Mutating a nanobody against an HPt domain-containing protein

The target is an HPt domain-containing protein from Robiginitomaculum sp., or possibly one domain of it: MFEDDDFELPDDLAAMADAAGAALAGMGEEFAAGAEGDAGALKGHLEKAAQSVDDEGFQQNMARAFGIAHDLKGQGSTFGYNLVTEIAGHLCTLTRPQNNPGRETLPQIQVCAQALLDVLAGRIDGDGGTIGVRLRETLGIG

The binder is a nanobody (VHH), which starts as: DVQLQESGGGLVQAGGSLRLSCAASGSTLSDYYVGWWRQAPGKEREFVARIGDDGSTYLADSVKGRFTISIDSAENTLALQMNRLKPEDTAVYYCFAFGFGSYWGQGTQVTVSS

Backbone model:
């Protein structure tokens, strides 16, 4: 009885590589749609942090914002959204719990989060061209 | 500030065509990512199509092959040509301009009847 593993020889490998490439190319829209929801959730946590009356609520929401930014940073460039990776990376730096960000940093963080949502809502992929240059300058991203 | 005004919506039979327009004032549309979102009653909004500031186009899978997006630079207007319309295309269509700031039109109703 033949091993089914032998069925994955070079011709099958080429076909699998083509299918994987097409699947990855198609995943950009799935990423953008999901990431837009994630960016909205990130903004929601920042709004809750801004309205919290105690340190625990503030820190919990900032940590949730960090987690979302961290995930988007790790995924953006893989799915053709390099600008998302850059903005999310900047958000990670601003929200990182080990840096103990204070309430005075919220306005800057909220501007970055809005930019992230706009980029995703407008499907501004890649490095964003001229818009990307303007955003990096405005947000203070090197 | 950019101000956006949609027009061209209406009632059309399935299989028909409509052309939506979005006129802009306050800025040059080709300097922005510009496009269309839509929202059917009781549903979440849905991305339709956009043109980047480099002229590249991006259309949702649900409208590829049926819709075409374009800018008329002389009139500073964005257009959405919608062919072979289906009842599921029924929605309020909103144009947008994104870049440094985000701007939305007030929406135009498209209704596709069987």
């Amino acid at each position: 009885m033949f091993e089914d593993d032998d069925f994955e020889l070079p011709d099958d490998l080429a076909a699998m590589a083509d299918a994987a490439g097409a699947a990855l190319a198609g995943m950009g829209e799935e990423f953008a749609a999901g990431a837009e929801g994630d960016a909205g959730a990130l903004k929601g946590h920042l709004e809750k942090a801004a309205q919290s009356v105690d340190d625990e609520g503030f820190q919990q929401n900032m940590a949730r914002a960090f987690g979302i930014a961290h995930d988007l940073k790790g995924q953006g460039s893989t799915f053709g959204y390099n600008l998302v990776t850059e903005i999310a990376g900047h958000l990670c730096t601003l929200t990182r719990p080990q840096n103990n960000p204070g309430r005075e940093t919220l306005p800057q963080i909220q501007v970055c989060a809005q930019a992230l949502l706009d980029v995703l809502a407008g499907r501004i992929d890649g490095d964003g061209g001229t818009i990307g240059v303007r955003l990096r300058e405005t947000l203070g991203i090197g | 500030d950019v101000q956006l005004q949609e027009s061209g919506g209406g009632l059309v039979q399935a299989g028909g065509s409509l052309r939506l327009s979005c006129a802009a004032s306050g800025s040059t549309l080709s300097d922005y990512y510009v496009g269309w979102w839509r929202q059917a009653p009781g549903k979440e909004r849905e991305f339709v199509a956009r043109i980047g500031d480099d002229g590249s186009t991006y259309l949702a899978d649900s409208v590829k092959g049926r819709f075409t997006i374009s800018i008329d630079s002389a009139e500073n207007t964005l257009a959405l040509q919608m062919n072979r319309l289906k009842p599921e295309d029924t929605a309020v269509y909103y144009c947008f301009a994104f870049g440094f700031g985000s701007y939305w039109g007030q929406g135009t109703q498209v209704t596709v009847s069987s």

Residues are numbered sequentially along each chain, with no antibody numbering scheme. The site on the target centres on a loop, Arg123, Ile124 and Asp125. Before it come the helical residues Asp118, Ala121 and Gly122, and after it the helical residues Thr130, Ile131, Arg134, Leu135 and Thr138. Glu36 lies nearby.

In the starting nanobody, Tyr33 of CDR1 rests against target Ile124 and Ile131. CDR2 brings Arg50 and Tyr58 to the loop and Asp53 to the backbone of Ile131. Phe96 and Phe98 of CDR3 cover the helix before the loop, while framework residues Trp37 and Phe47 meet target Glu36, Ala121 and Arg123.

All structures and outcomes here are model predictions, untested by experiment. Each mutant is made from, and compared with, the best design so far, called the working design.

1. Probably, mutating Ser102 to Asp leaves the nanobody binding the target far less tightly, according to the prediction. This CDR3 serine only grazes target Asp118. An aspartate in its place sets one negative charge beside another, and their repulsion is the likely cause. A new contact between binder Asp53 and target Thr130 does not make up for it, and Ser102 stays.

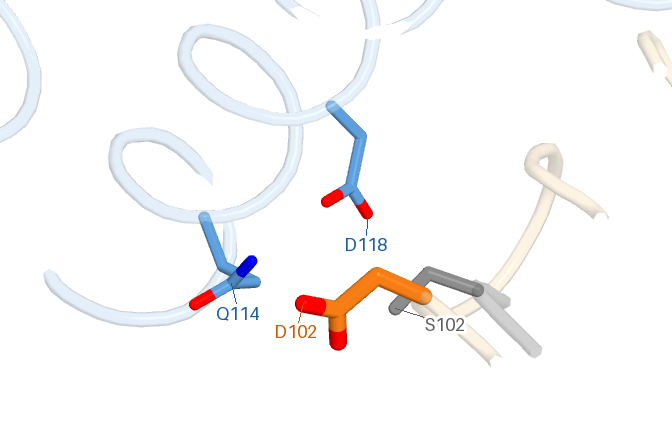
Ser102 to Asp beside target Gln114 and Asp118, with the old side chain in gray, the new one in orange and target residues in blue. Throughout, dashed lines are the polar contacts of just the one model drawn; a bond that most other predictions lack is treated as absent in the text.

2. Upon mutation of Arg50 to Thr, the complex is predicted to form far less readily. From CDR2, the arginine makes a salt bridge with target Asp125 and a hydrogen bond to the backbone of target Arg123. Threonine is short and uncharged, and the mutant cannot be placed reliably on the target. This suggests that Arg50 is an anchor, and the working design keeps it.

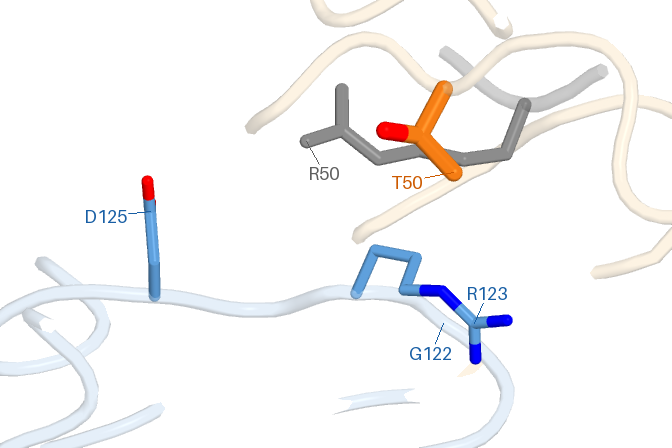
Arg50 to Thr, with target Gly122, Arg123 and Asp125.

3. As for Arg50 to Ser with Phe98 to Arg, this nanobody is expected to bind much more loosely. It gives up the bonds from Arg50 to the target loop and puts a charge where a CDR3 ring lay against target Asp118, Ala121 and Gly122. No dependable binding arrangement emerges, and the pair is dropped. Losing Arg50 could be explanation enough, so we learn little about arginine at 98.

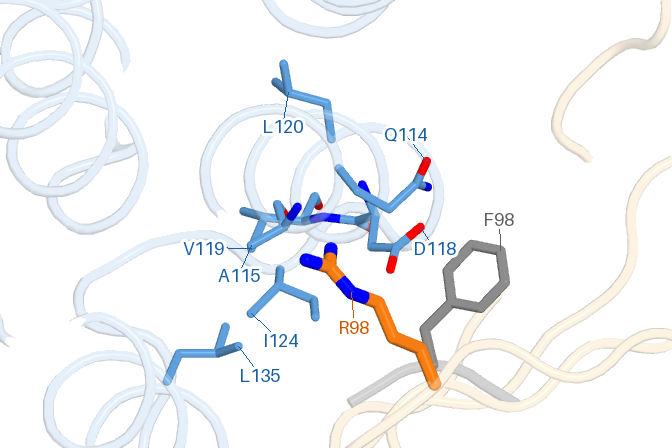
Phe98 to Arg, laid onto the earlier design's pose, among target residues including Asp118, Ile124 and Leu135.

4. The variant with Gly99 to Arg and Phe100 to Met is predicted to bind worse. Both original CDR3 residues brush target Ile131, and the glycine also brushes Leu135. Met100 now lies against target Arg134 and Thr138, and Arg99 against Ile131, but the new arginine is also close to the positive charge of Arg134. Repulsion may outweigh the added contact, though the two mutations cannot be judged separately. Neither is kept.

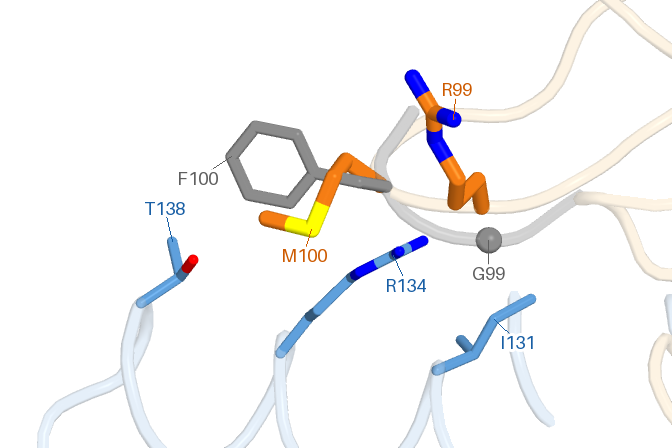
Gly99 to Arg and Phe100 to Met, with target Ile131, Arg134 and Thr138.

5. After Phe96 to Trp and Gly99 to Ser, the computed affinity is lower. In CDR3, the tryptophan sits against target Gly122 as the phenylalanine did, and the serine keeps glycine's faint contact with target Ile131 and Leu135. Binder Phe98 even gains a contact with Ile131. These contacts do not explain the decline, and the pair is set aside.

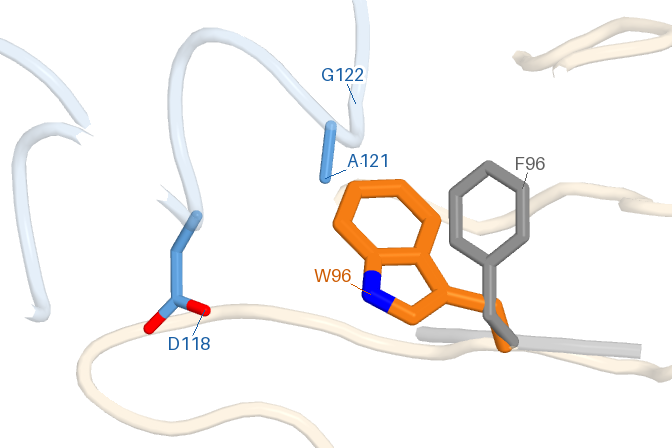
Phe96 to Trp, with target Asp118, Ala121 and Gly122.

6. The thing to know about Tyr58 to Phe is that it weakens the modelled interaction. The CDR2 ring still leans on target Arg123, which binder Trp37 now touches too, but without its hydroxyl it cannot hydrogen bond to target Glu29. The likely reading is that the bond is lost with too little in return. The starting sequence remains the working design.

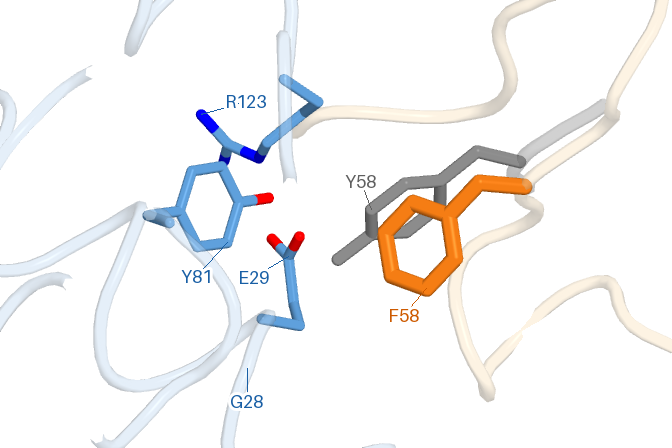
Tyr58 to Phe, with target Gly28, Glu29, Tyr81 and Arg123.

7. Mutating Tyr58 to Leu and Phe100 to Val is predicted to leave the nanobody binding more tightly. Leu58 also gives up the bond to target Glu29 while staying against Arg123. In CDR3, Val100 trades the ring's marginal contact with target Ile131 for a closer fit against Arg134, and binder Tyr33 gains contact with Arg123. The Glu29 bond is evidently dispensable in this combination. Compact aliphatic side chains may sit better along the two target arginines, but neither mutation can take the credit alone. Both enter the working design.

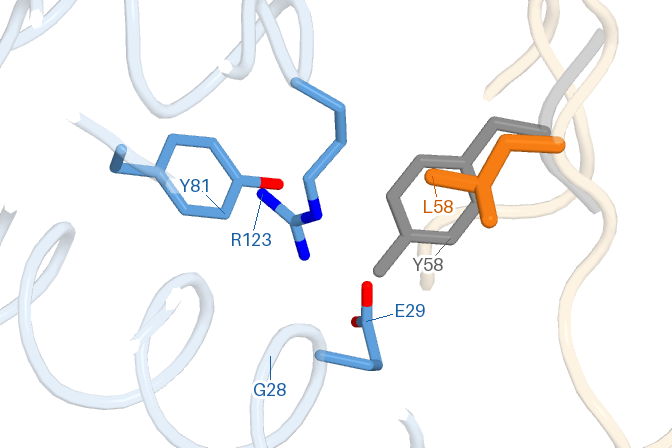
Tyr58 to Leu, with target Gly28, Glu29, Tyr81 and Arg123.

8. The variant with Tyr33 to Val and Asp53 to Ser is expected to bind better. In CDR1, the tyrosine spans target Arg123, Ile124 and Ile131, whereas valine touches just Ile124. In CDR2, Asp53 by now only skims target Gly128, Thr130 and Ile131, while serine hydrogen bonds to Thr130 and nestles against Ile131. Elsewhere, the backbone of binder Asp31 gains a hydrogen bond to target Arg134, and binder Val100 reaches target Thr138. Together, the smaller side chains may let the nanobody settle against this helix. Both are carried forward.

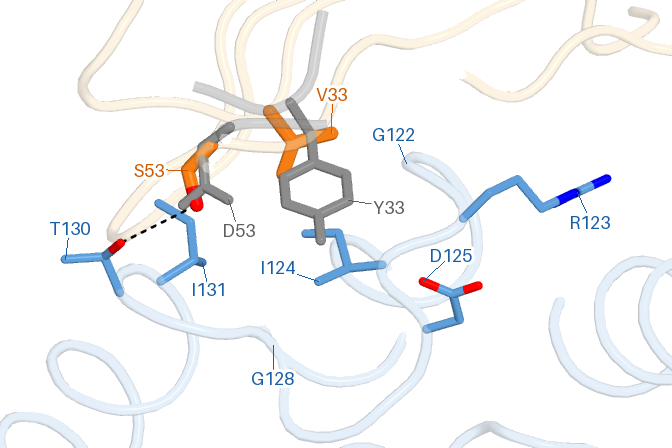
Tyr33 to Val and Asp53 to Ser, with target residues including Arg123, Ile124, Thr130 and Ile131.

9. Upon mutation of Val33 to His and Arg50 to Tyr, the modelled complex forms far less readily. Histidine puts a polar ring where valine met target Ile124, and tyrosine cannot replace the salt bridge to target Asp125. The mutant's position is too uncertain to read new contacts from. The loss of Arg50 is the main suspect, although His33 may contribute, and neither mutation is retained.

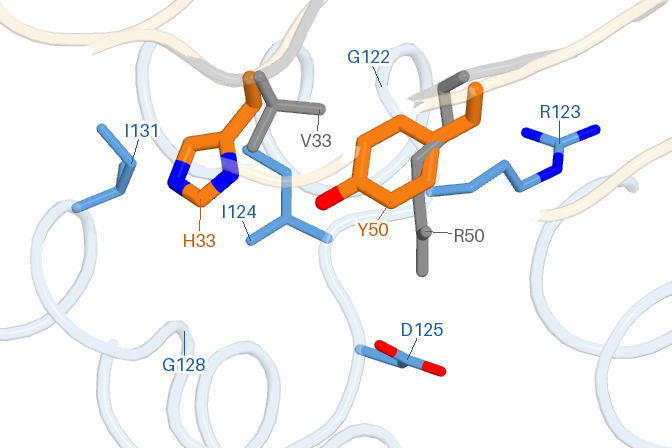
Val33 to His and Arg50 to Tyr, laid onto the earlier design's pose, near target Arg123, Ile124, Asp125 and Ile131.

10. With Val33 to Phe, the nanobody is predicted to bind more loosely. The ring extends beyond target Ile124 to Arg123 and Ile131, much as the original tyrosine did, and binder Ser102 gains contact with target Asp118. However, binder Asp31 loses its backbone bond to Arg134, Ser53 parts from Ile131, and Val100 parts from Thr138. A large ring at 33 seems to win local contact at the expense of the fit along the target helix. Val33 stays.

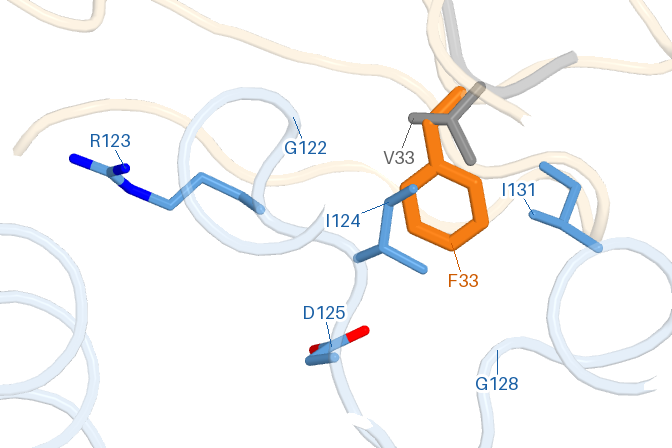
Val33 to Phe, with target residues including Arg123, Ile124 and Ile131.

11. After Arg50 to Tyr and Val100 to Ala, the predicted affinity is far lower. The mutant lacks both the arginine that holds target Arg123 and Asp125 and the valine that meets target Arg134 and Thr138, and it finds no convincing placement. Alanine may cost some contact, but the result resembles those of the earlier mutants without Arg50. The working design is unchanged.

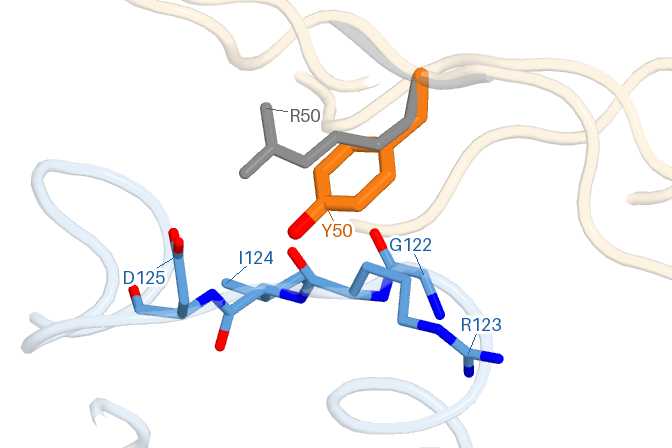
Arg50 to Tyr, laid onto the earlier design's pose, with target Gly122 through Asp125.

12. The thing to know about Ser53 to His with Gly99 to Val is that it greatly weakens the computed interaction. Beforehand, Ser53 engages target Thr130 and Ile131, and Gly99 lies lightly against target Ile131 and Leu135. Afterwards there is no trustworthy structure of the complex to inspect. Both mutations add bulk near the same helix, and valine also restricts the backbone shapes open to CDR3, so either might be responsible. The pair is discarded.

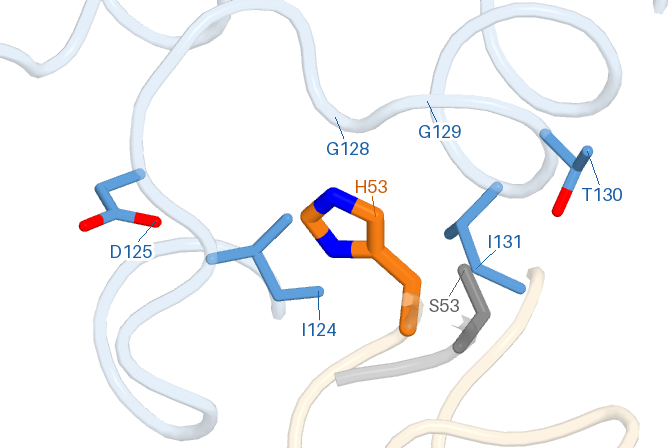
Ser53 to His, with target Ile124, Asp125 and Gly128 through Ile131.

13. Mutating Ser53 to His and Gly101 to Leu is expected to leave the nanobody binding about as tightly. His53 exchanges the contacts with target Thr130 and Ile131 for a place against Gly128 and Gly129. In CDR3, Gly101 grazed target Asp118, and leucine finds no lasting partner. Binder Val33 picks up target Ile131, and binder Ser102 picks up Asp118. Since histidine is tolerated here, Val99 becomes the likelier cause of the previous result. With no clear gain, neither mutation is adopted.

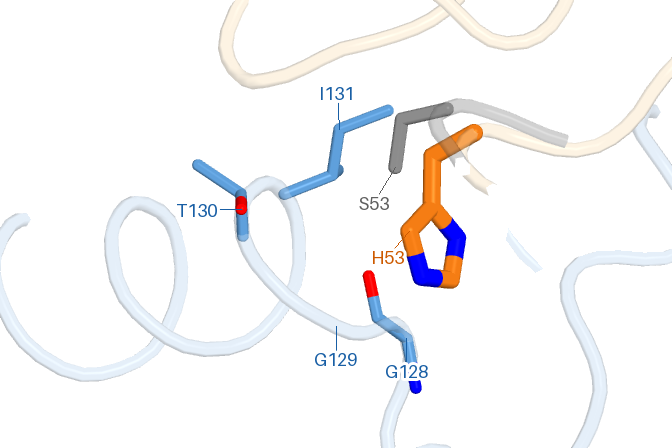
Ser53 to His, with target Gly128, Gly129, Thr130 and Ile131.

14. Upon mutation of Arg50 to Met and Gly99 to Tyr, the complex is predicted to form much less readily. Methionine has much of arginine's length, but no charge for target Asp125 and no side-chain donor for the Arg123 backbone. Tyrosine adds a large ring where glycine sat near target Ile131 and Leu135. The binding geometry becomes uncertain, either mutation could be to blame, and both are left behind.

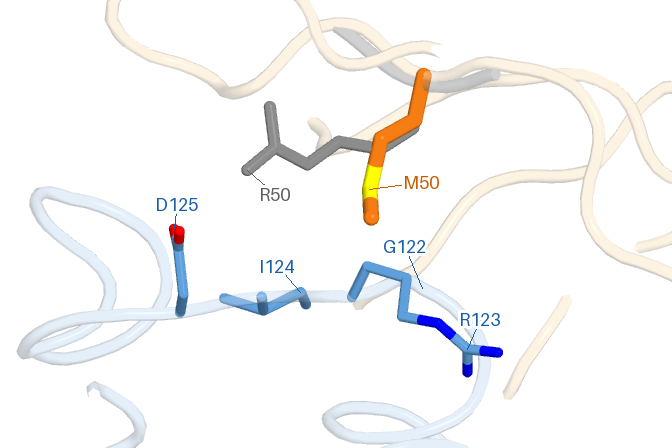
Arg50 to Met, laid onto the earlier design's pose, with target Gly122 through Asp125.

15. As for Asp31 to Tyr, the nanobody is modelled to bind much like the working design. This CDR1 position loses a salt bridge with target Arg134 but keeps its backbone hydrogen bond to the same residue. Binder Ser53 also slips away from target Ile131. The salt bridge appears to add little, as is common for charge pairs exposed to water. Asp31 remains.

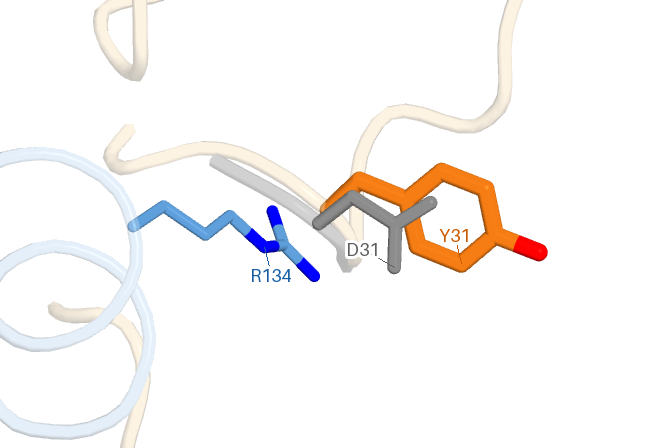
Asp31 to Tyr, beside target Arg134.

16. The Phe98 to Val variant is predicted to bind the target better. The CDR3 ring covered target Asp118, Ala121 and Gly122, while valine keeps Asp118 and reaches the hydrophobic Ile124. Binder Ser53 loses its close contact with Ile131, but binder Trp37, Ser102 and Trp104 gain contacts with target Arg123, Asp118 and Ala121, respectively. Removing the ring plausibly lets CDR3 and the framework tryptophans draw closer to the target. Val98 joins the working design.

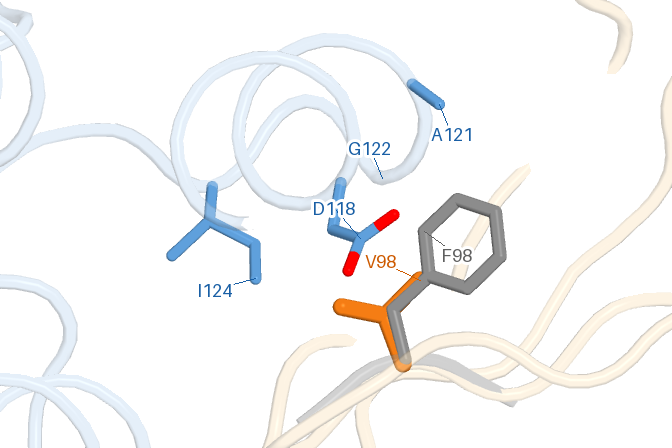
Phe98 to Val, with target Asp118, Ala121, Gly122 and Ile124.

17. After Ser102 to Asn, the computed affinity is far lower. The serine now sits against target Asp118 and hydrogen bonds to it, and asparagine does both as well. What disappears is the contact between binder Trp104 and target Ala121. The longer side chain may nudge this edge of the interface apart, though the contacts hardly account for so large a drop. Ser102 is kept.

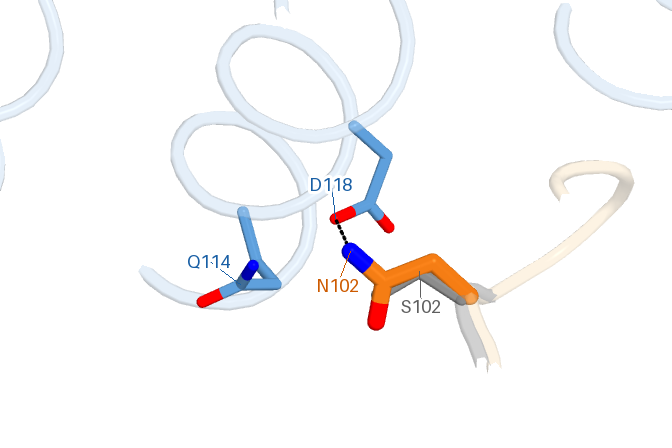
Ser102 to Asn, with target Gln114 and Asp118.

18. The thing to know about Ser53 to Trp is that it leaves the predicted interaction about the same. At this stage the serine makes only glancing contact with target Thr130 and Ile131. Tryptophan lies over target Gly128 and Gly129 and hydrogen bonds to the backbone of Asp125, while binder Val33 and Val100 gain target Ile131 and Leu135, respectively. There seems to be room for a ring beside the glycines, but the added contacts bring no clear benefit, so Ser53 stays.

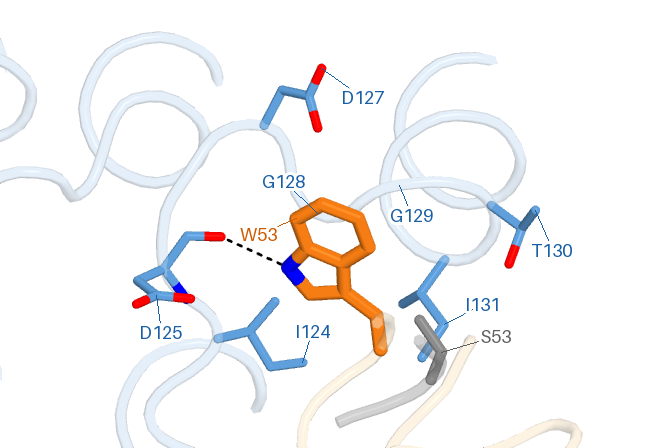
Ser53 to Trp, with target residues including Asp125, Gly128, Gly129, Thr130 and Ile131.

The best design overall is mutant 16, which carries Tyr33 to Val, Asp53 to Ser, Tyr58 to Leu, Phe98 to Val and Phe100 to Val. It is predicted to bind far better than the starting nanobody, and its interface is modelled with confidence.

Its sequence is: DVQLQESGGGLVQAGGSLRLSCAASGSTLSDYVVGWWRQAPGKEREFVARIGSDGSTLLADSVKGRFTISIDSAENTLALQMNRLKPEDTAVYYCFAVGVGSYWGQGTQVTVSS

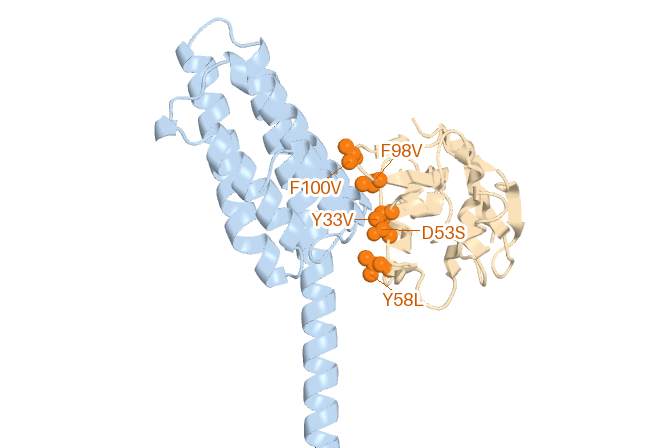
The whole final complex, with the target in pale blue, the binder in pale orange and the side chains that differ from the start as orange spheres.

What the predictions favor most clearly is arginine at binder position 50, pairing with target Asp125 and bonding to the backbone of Arg123. Every mutant without it fares far worse, including the one that changes nothing else. Around that anchor, binder Trp37, Phe47, Leu58, Phe96 and Trp104 offer a hydrophobic surface to target Ala121, Gly122 and Arg123.

The predictions also favor compact hydrophobic side chains over large rings at binder positions 33 and 98, both facing target Ile124. Valine beats phenylalanine in a direct comparison at each. Valine also appears to suit position 100, against target Arg134 and Thr138, although it is never tested alone. At 102, a small, neutral serine is preferred for bonding to target Asp118. There is more freedom at 31, which bonds to target Arg134 through its backbone, and at 53, which accepts serine or a ring.

The changes to avoid, on these predictions, are replacing Arg50, putting a large ring back at 33 or 98, and placing Asp or Asn at 102. Like charges next to target Asp118 or Arg134 look unfavorable. Binder Gly99 is also best left alone, since every mutant that replaces it does worse, though always in company with another mutation.